Reshaping a minibinder against TsaE

Our target was TsaE, a tRNA threonylcarbamoyladenosine biosynthesis protein: MNYKIKTDSEEQTRAIARKIGERLVARDVILLEGDLGAGKTTFTKGLAEGLEIPQMVKSPTFTIVREYTKGRLPLYHMDVYRLEDADDDLGLEEYFQGSGVSVVEWAHFIAADLPKEYIRVTLKHVAEHVREMEVEPVGERYETLCSEVFGK

We started from this 84-residue minibinder: SRRRRRRRVRRARRRFRELIRKLKKNGRIRVRRFKNGKAIIIIDNDDDDEELDELIEELADVMKFLLENGEEDFIQDVLREFLD

Predicted structure:
């Protein structure tokens, strides 16, 4: 079941992400999609708040993993743009099977290397202060997590 | 012009190598190779060092410029020189 939420401020986006972040456990994977300015960094700041990470979260860039290890769980924030390799294994399992939470931007570039279960979050710019967030849990754990956050 | 852009690319190449060396020497980044042979940069974001944070943002800008100018192979060659 996919959840579609409209937010009217960065604070609302961050609050939703914080509720998700509070429920994350080791090896959870979040795929984060959206164009520039759609709110991906705002969402990740909210997740980091739920993980009790004290540092300022910054957007990753091409071929970079940013590690934050001072919160409740490690956060691995990845930009995999241009890491596409149609026939090769990228070896990202070390992060996905490790001790922390992975947030992957531009995940479609590495579709073959993604775990089978994850939360996909898509952010869309609607208007100056309005965003739309679509949340797709993939797998029973993530369906349960999203049911707790969004209700029903 | 082409000649001006080529000089900017050469400067960016030198700066990229300098930044990788400095940030790795200071322990702020690690460089690893995945199974497909591509190298990535891992940034330790736990420290609060404004000067090093500024260098990391410059590294990101230099990488973006190089990628926009078709320099992915050069970036990968340099990163492979600095593997952990």
């Amino acid at each position: 079941m996919n959840y579609k939420i409209k937010t009217d401020s960065e604070e609302q986006t961050r609050a939703i992400a914080r509720k998700i972040g509070e429920r994350l456990v080791a090896r959870d994977v979040i795929l984060l999609e959206g164009d520039l300015g759609a709110g991906k960094t705002t969402f990740t700041k909210g997740l980091a708040e739920g993980l009790e990470i004290p540092q300022m979260v910054k957007s990753p860039t091409f071929t970079i993993v940013r590690e934050y290890t001072k919160g409740r769980l490690p956060l691995y924030h990845m930009d995999v743009y241009r890491l596409e390799d149609a026939d090769d294994d990228l070896g990202l399992e070390e992060y996905f099977q490790g001790s922390g939470v992975s947030v992957v931007e531009w995940a479609h570039f590495i579709a073959a290397d993604l775990p089978k279960e994850y939360i996909r979050v898509t952010l869309k710019h609607v208007a100056e202060h309005v965003r739309e967030m679509e949340v797709e849990p993939v797998g029973e754990r993530y369906e349960t997590l999203c049911s707790e956050v969004f209700g029903k | 012009s082409r000649r001006r852009r080529r000089r900017r690319v050469r400067r960016a190449r030198r700066r990229f190598r300098e930044l990788i060396r400095k940030l790795k020497k200071n322990g702020r980044i690690r460089v690893r190779r995945f199974k497909n042979g591509k190298a990535i940069i891992i940034i330790d974001n736990d420290d609060d060092d404004e000067e090093l944070d500024e260098l990391i943002e410059e590294l990101a800008d230099v990488m973006k410029f190089l990628l926009e100018n078709g320099e992915e192979d050069f970036i990968q060659d340099v990163l492979r020189e600095f593997l952990d």

The site centered on a target strand, where T63, V65 and E67 paired backbone to backbone with the binder's second strand. The binder's first strand reached the target loop around L90, while its helices met target F62, R66 and R82. The structures and binding effects here, however plausible, were computed rather than measured.

The first candidate was F34L+I41V+A60V, after which the binder showed a predicted gain in affinity. On the first strand, leucine kept target L90 and L92 and traded G91 for L83. Binder V41 preserved the strand pairing, though it stopped touching target I64, and V60, on the second helix, settled against target T61, which alanine had only grazed. A better nonpolar fit may explain it. All three swaps entered the working design.

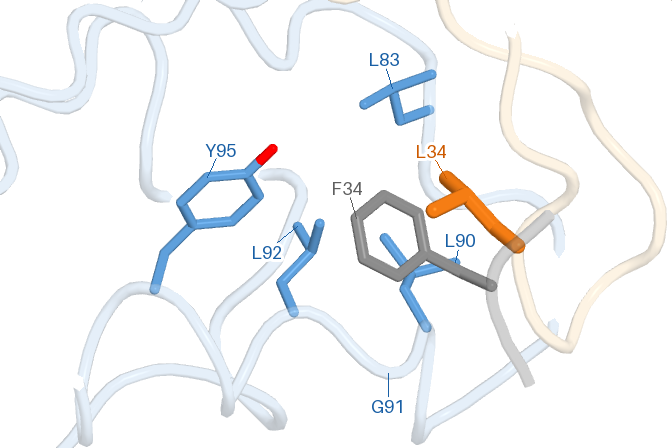
F34L beside target L83, L90 and L92, with the old side chain gray, the new one orange and target residues blue. Throughout, dashed lines are the polar contacts of just the one model drawn; some don't hold up in repeat predictions, and the text doesn't count them.

If you then made K38E+D46H, predicted binding went down. On the second strand, glutamate lost lysine's hydrogen bond to the backbone of target R82, plausibly because it could not donate one. In the following loop, histidine gave up aspartate's bonds to target T69, making only a backbone bond to K70.

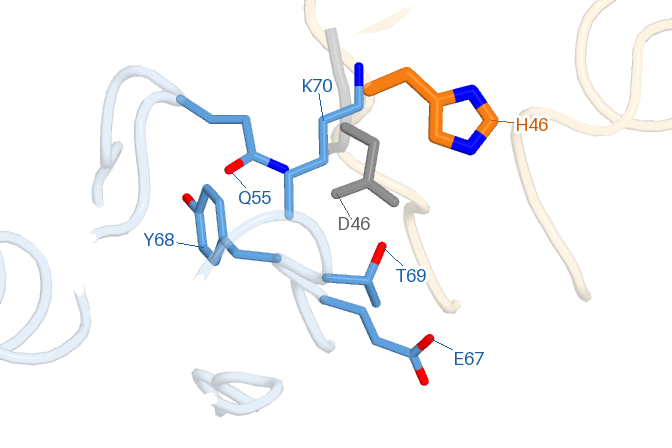
D46H near target Q55, T69 and K70.

The thing to know about S1H+R2S+K64R was that it left the modelled interaction about the same. The binder's first two positions made no lasting target contact either way, and on the second helix arginine merely brushed target T61, where lysine had rested. These swaps were not kept.

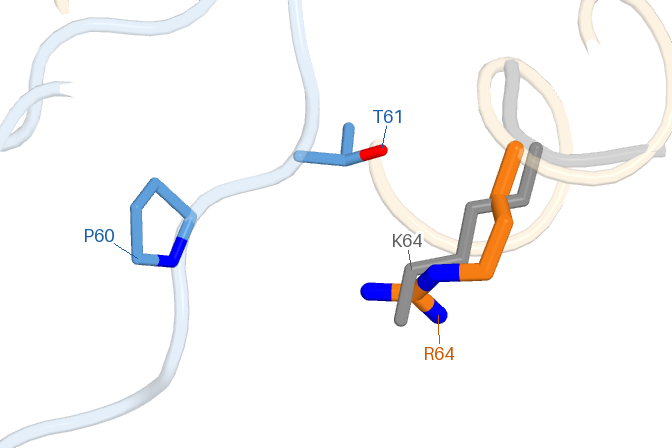
K64R near target P60 and T61.

Next came I42Q+D47T. The computed verdict: a loss. On the second strand, isoleucine had lain against target E67; glutamine hydrogen-bonded to E67 and Y95, while binder I43 lost its contact with target R66. Loop position 47 stayed clear of the target. Perhaps the new polar bonds did not repay the cost of shedding water.

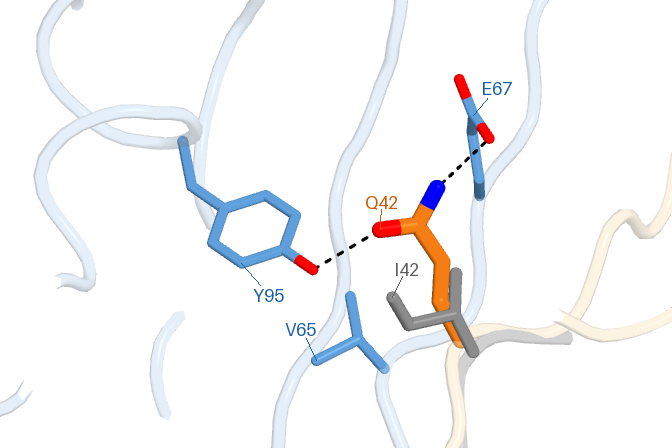
I42Q among target V65, E67 and Y95.

After L34D+I56A, the binder showed a large predicted loss in affinity. It could not be placed reliably, so the new contacts were unknown. Binder L34 had sat among target L83, L90 and L92, probably a poor home for a charge. Binder I56 had hardly reached target R66, but trimming it may have loosened the second helix's packing.

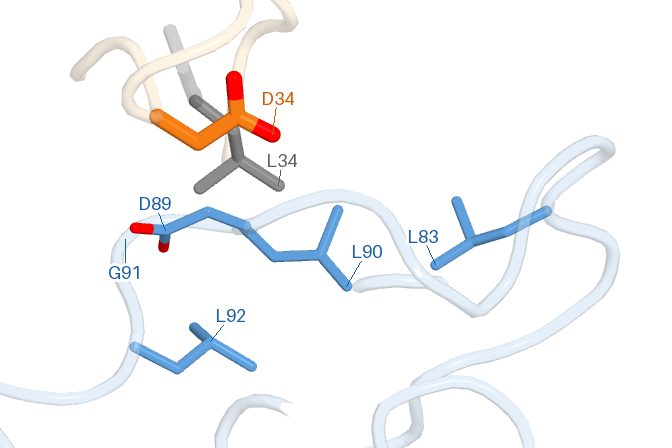
L34D with target L83, L90 and L92.

If you made K35G+I40M, predicted binding went up. In the loop between the binder's strands, glycine surrendered salt bridges to target D89 and E93 but kept the backbone bond to L90. On the second strand, methionine held target L83 and exchanged T63 for V65. Glycine may have eased the turn, or flexible methionine may have fitted better. The working design took both.

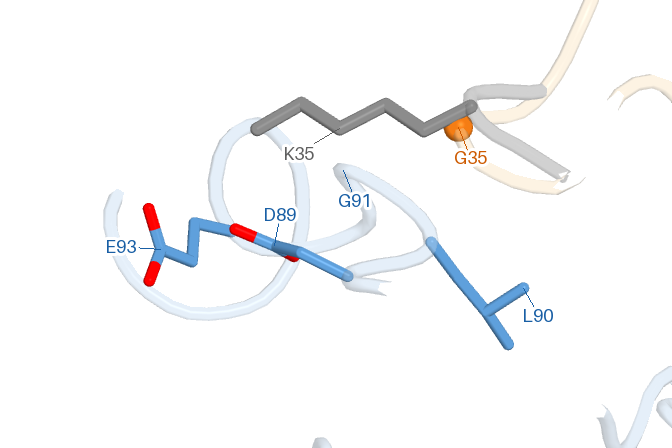
K35G beside target D89, L90 and E93.

What mattered about M40T+N45V was that it greatly weakened the modelled interaction. The shorter threonine touched target T63 and I64 in place of V65 and L83, and binder L34 also let go of target L83. Valine, just past the second strand, retained asparagine's contacts and added target Q55. That made lost packing on target L83 my suspect, though neither swap was tried alone.

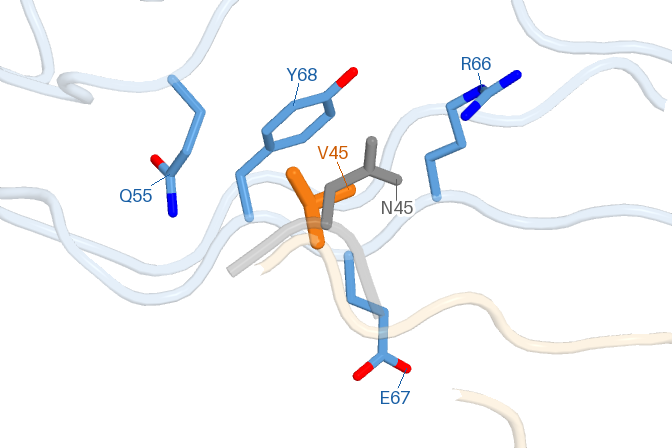
N45V with target Q55, R66, E67 and Y68.

Then I42V+I43W. The predicted verdict: a heavy loss. Valine kept the same target partners, V65 and E67. Tryptophan maintained the strand pairing but lost isoleucine's contact with target I64, and the binder's second helix lost touch with target T61 and Y81. The bulky ring may have disturbed how strand and helix sat together.

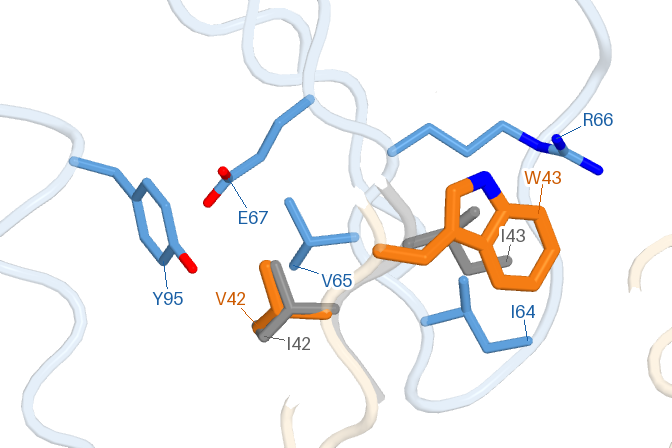
I42V+I43W along target I64, V65, R66 and E67.

After L34Y+I43L+K64R, predicted affinity fell far below that of the working design. Tyrosine still met target L83, leucine still met I64 and R66, and arginine hydrogen-bonded to T61, so the local contacts explained little. Elsewhere, binder V60, L67 and I75 came away from target T61, Y81 and F62. Since K64R had appeared in a neutral candidate, altered shape at 34 or 43 seemed the likelier cause.

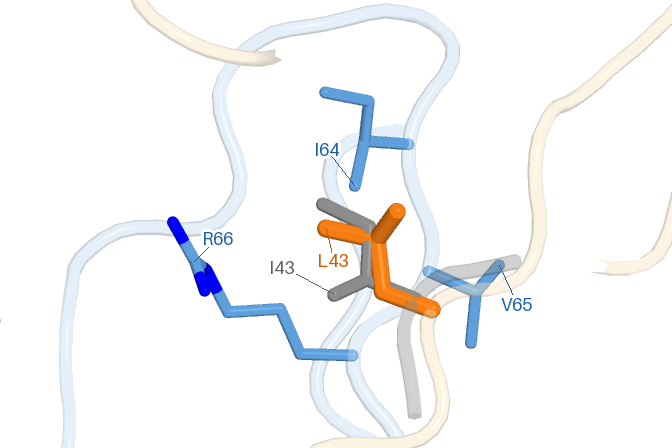
I43L beside target I64, V65 and R66.

If you made L34Y+M40N+V60Y, predicted binding dropped steeply. No dependable complex emerged. Binder L34 and M40 had both rested on target L83, and binder V60 on target T61. Two large rings and a polar amide may have been poor substitutes for that aliphatic packing.

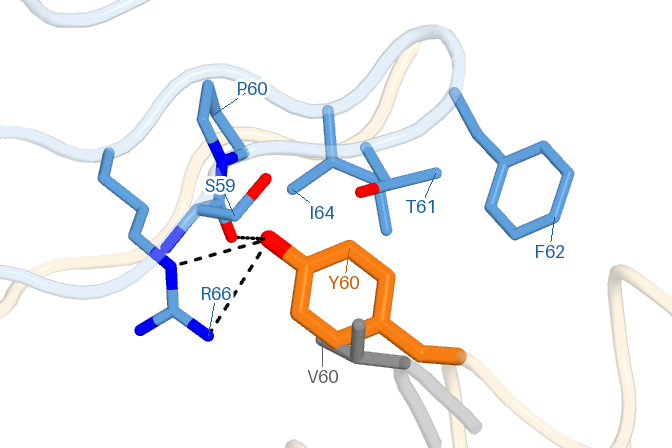
V60Y near target T61, F62 and I64.

The thing to know about L34I+V41P+L67A was that it sharply weakened the computed interaction. Proline, which has no amide hydrogen, lost the strand bond to target T63. On the second helix, alanine kept target F62 but no longer reached Y81, while binder I34 touched target L83 and L90. Broken pairing and thinner packing could both have contributed.

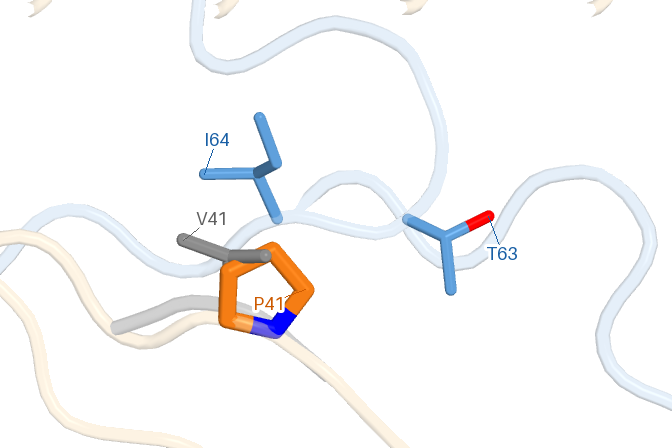
V41P opposite target T63 and I64.

On to R30A+N45L+M63R. The computed verdict: a large loss. The binder found no trustworthy placement. Alanine removed the first-strand charge that had paired with target E67, leucine replaced an asparagine lying against target R66 and Y68, and arginine put a charge where the second helix had touched target I64. Any of these might have hurt.

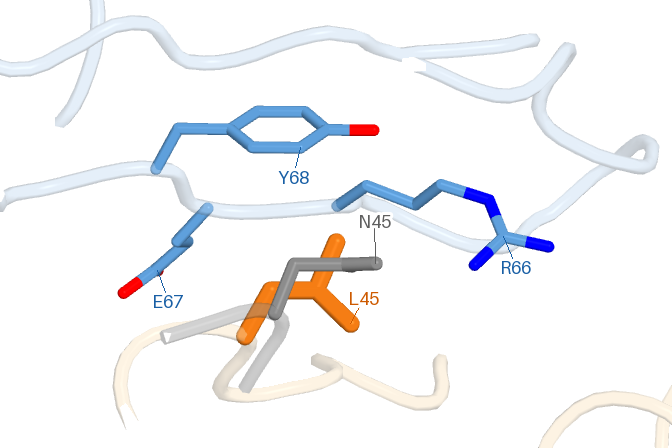
N45L with target R66, E67 and Y68.

After V41W+I43H, the binder showed much lower predicted affinity. Where valine had paired with target T63 and V65, tryptophan scarcely made contact, suggesting it was too big to let the strands close. Histidine hydrogen-bonded to target R66 but gave up the nonpolar contact with I64.

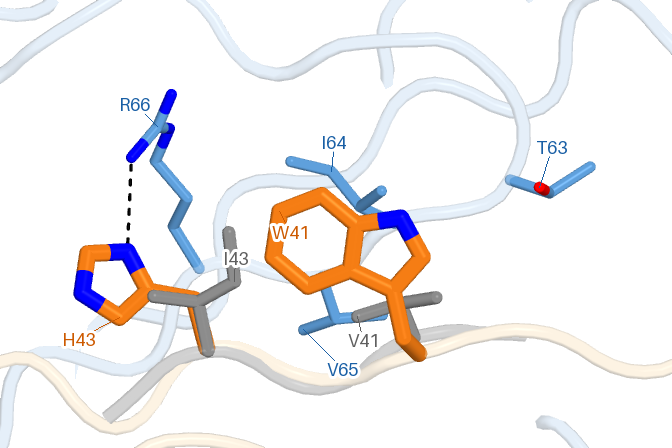
V41W+I43H along target T63, I64, V65 and R66.

If you made R32L+I43K, expected binding went far down. There was no reliable arrangement to inspect. On the first strand, leucine could not keep arginine's salt bridge to target E94. Lysine would have brought a positive charge beside target I64 and R66, one oily and the other already positive, a likely mismatch.

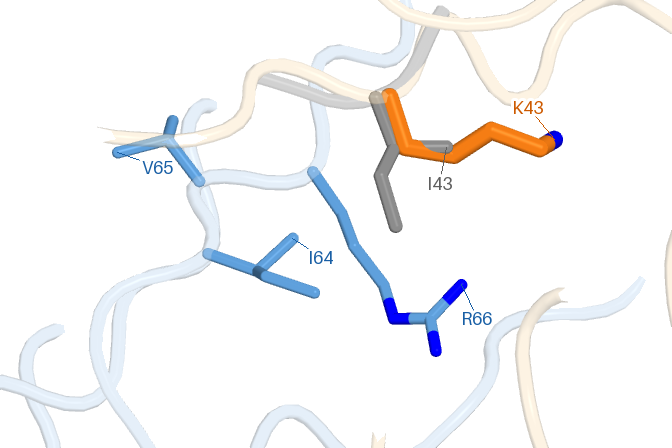
I43K near target I64, V65 and R66.

The point about E72P+Q76W was that it severely weakened the predicted interaction. On the third helix, proline lost glutamate's salt bridge to target R82 and touched P60 instead. Tryptophan leaned on target P60 and F62, where glutamine had made little contact. The binder shifted, and its G35 and N36 lost their hold on target L90, so changes in the helix apparently reached the distant loop.

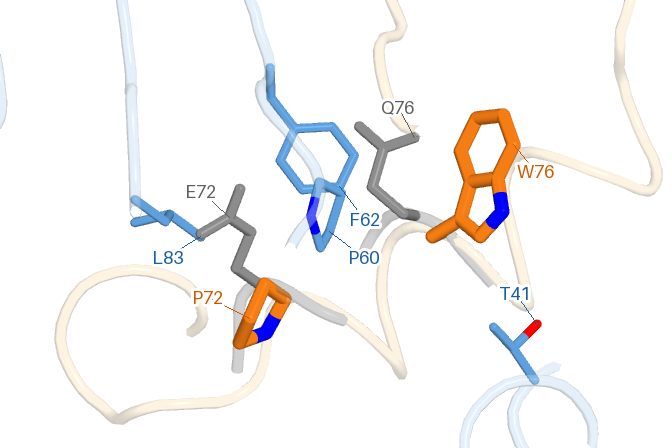
E72P+Q76W near target P60 and F62, with the old binder overlaid on the new pose.

Then R32M+L83V. The computed verdict: a gain. Methionine gave up arginine's bonds to target G91 and E94 and lay against Y95, an aromatic partner that often suits it. Binder R30 picked up the salt bridge to target E94, and binder M40 gained target I64. The binder's own position 83, in its tail, had no stable target contact before or after, so R32M was the likelier, though unproven, cause. Both swaps were kept.

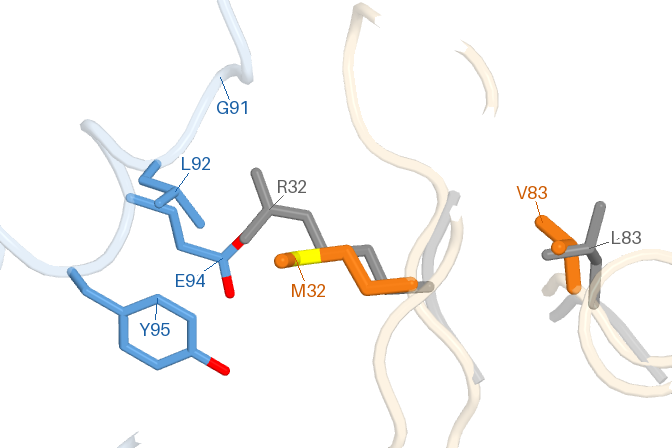
Binder swaps R32M+L83V, with target G91, L92, E94 and Y95.

The best design thus carried R32M+F34L+K35G+I40M+I41V+A60V+L83V and was predicted to bind far better than the start: SRRRRRRRVRRARRRFRELIRKLKKNGRIRVMRLGNGKAMVIIDNDDDDEELDELIEELVDVMKFLLENGEEDFIQDVLREFVD

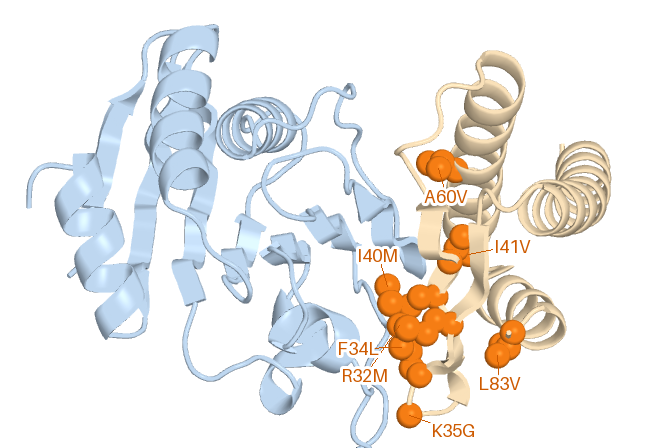
The final complex, with the target pale blue, the binder pale orange and side chains that differ from the start as orange spheres.

So what did TsaE want? Because swaps always came in groups, each preference was an inference. The predictions favored an intact paired strand, with branched, nonpolar V41, I42 and I43 along target T63 through E67, followed by polar N45 and D46. Around it they favored moderately sized nonpolar side chains: binder L34 and M40 on target L83, M32 on target Y95, V60 on target T61, M63 on target I64, and L67 and I75 on target F62. At the edges, they favored glycine at 35 and keeping binder R30, K38 and E72 opposite complementary charges.

They disfavored proline or a large ring in the paired strand, charge or tyrosine at 34, short polar residues at 40, and proline with added bulk in the third helix. Every candidate that replaced binder I43, even with leucine, was predicted to fare far worse.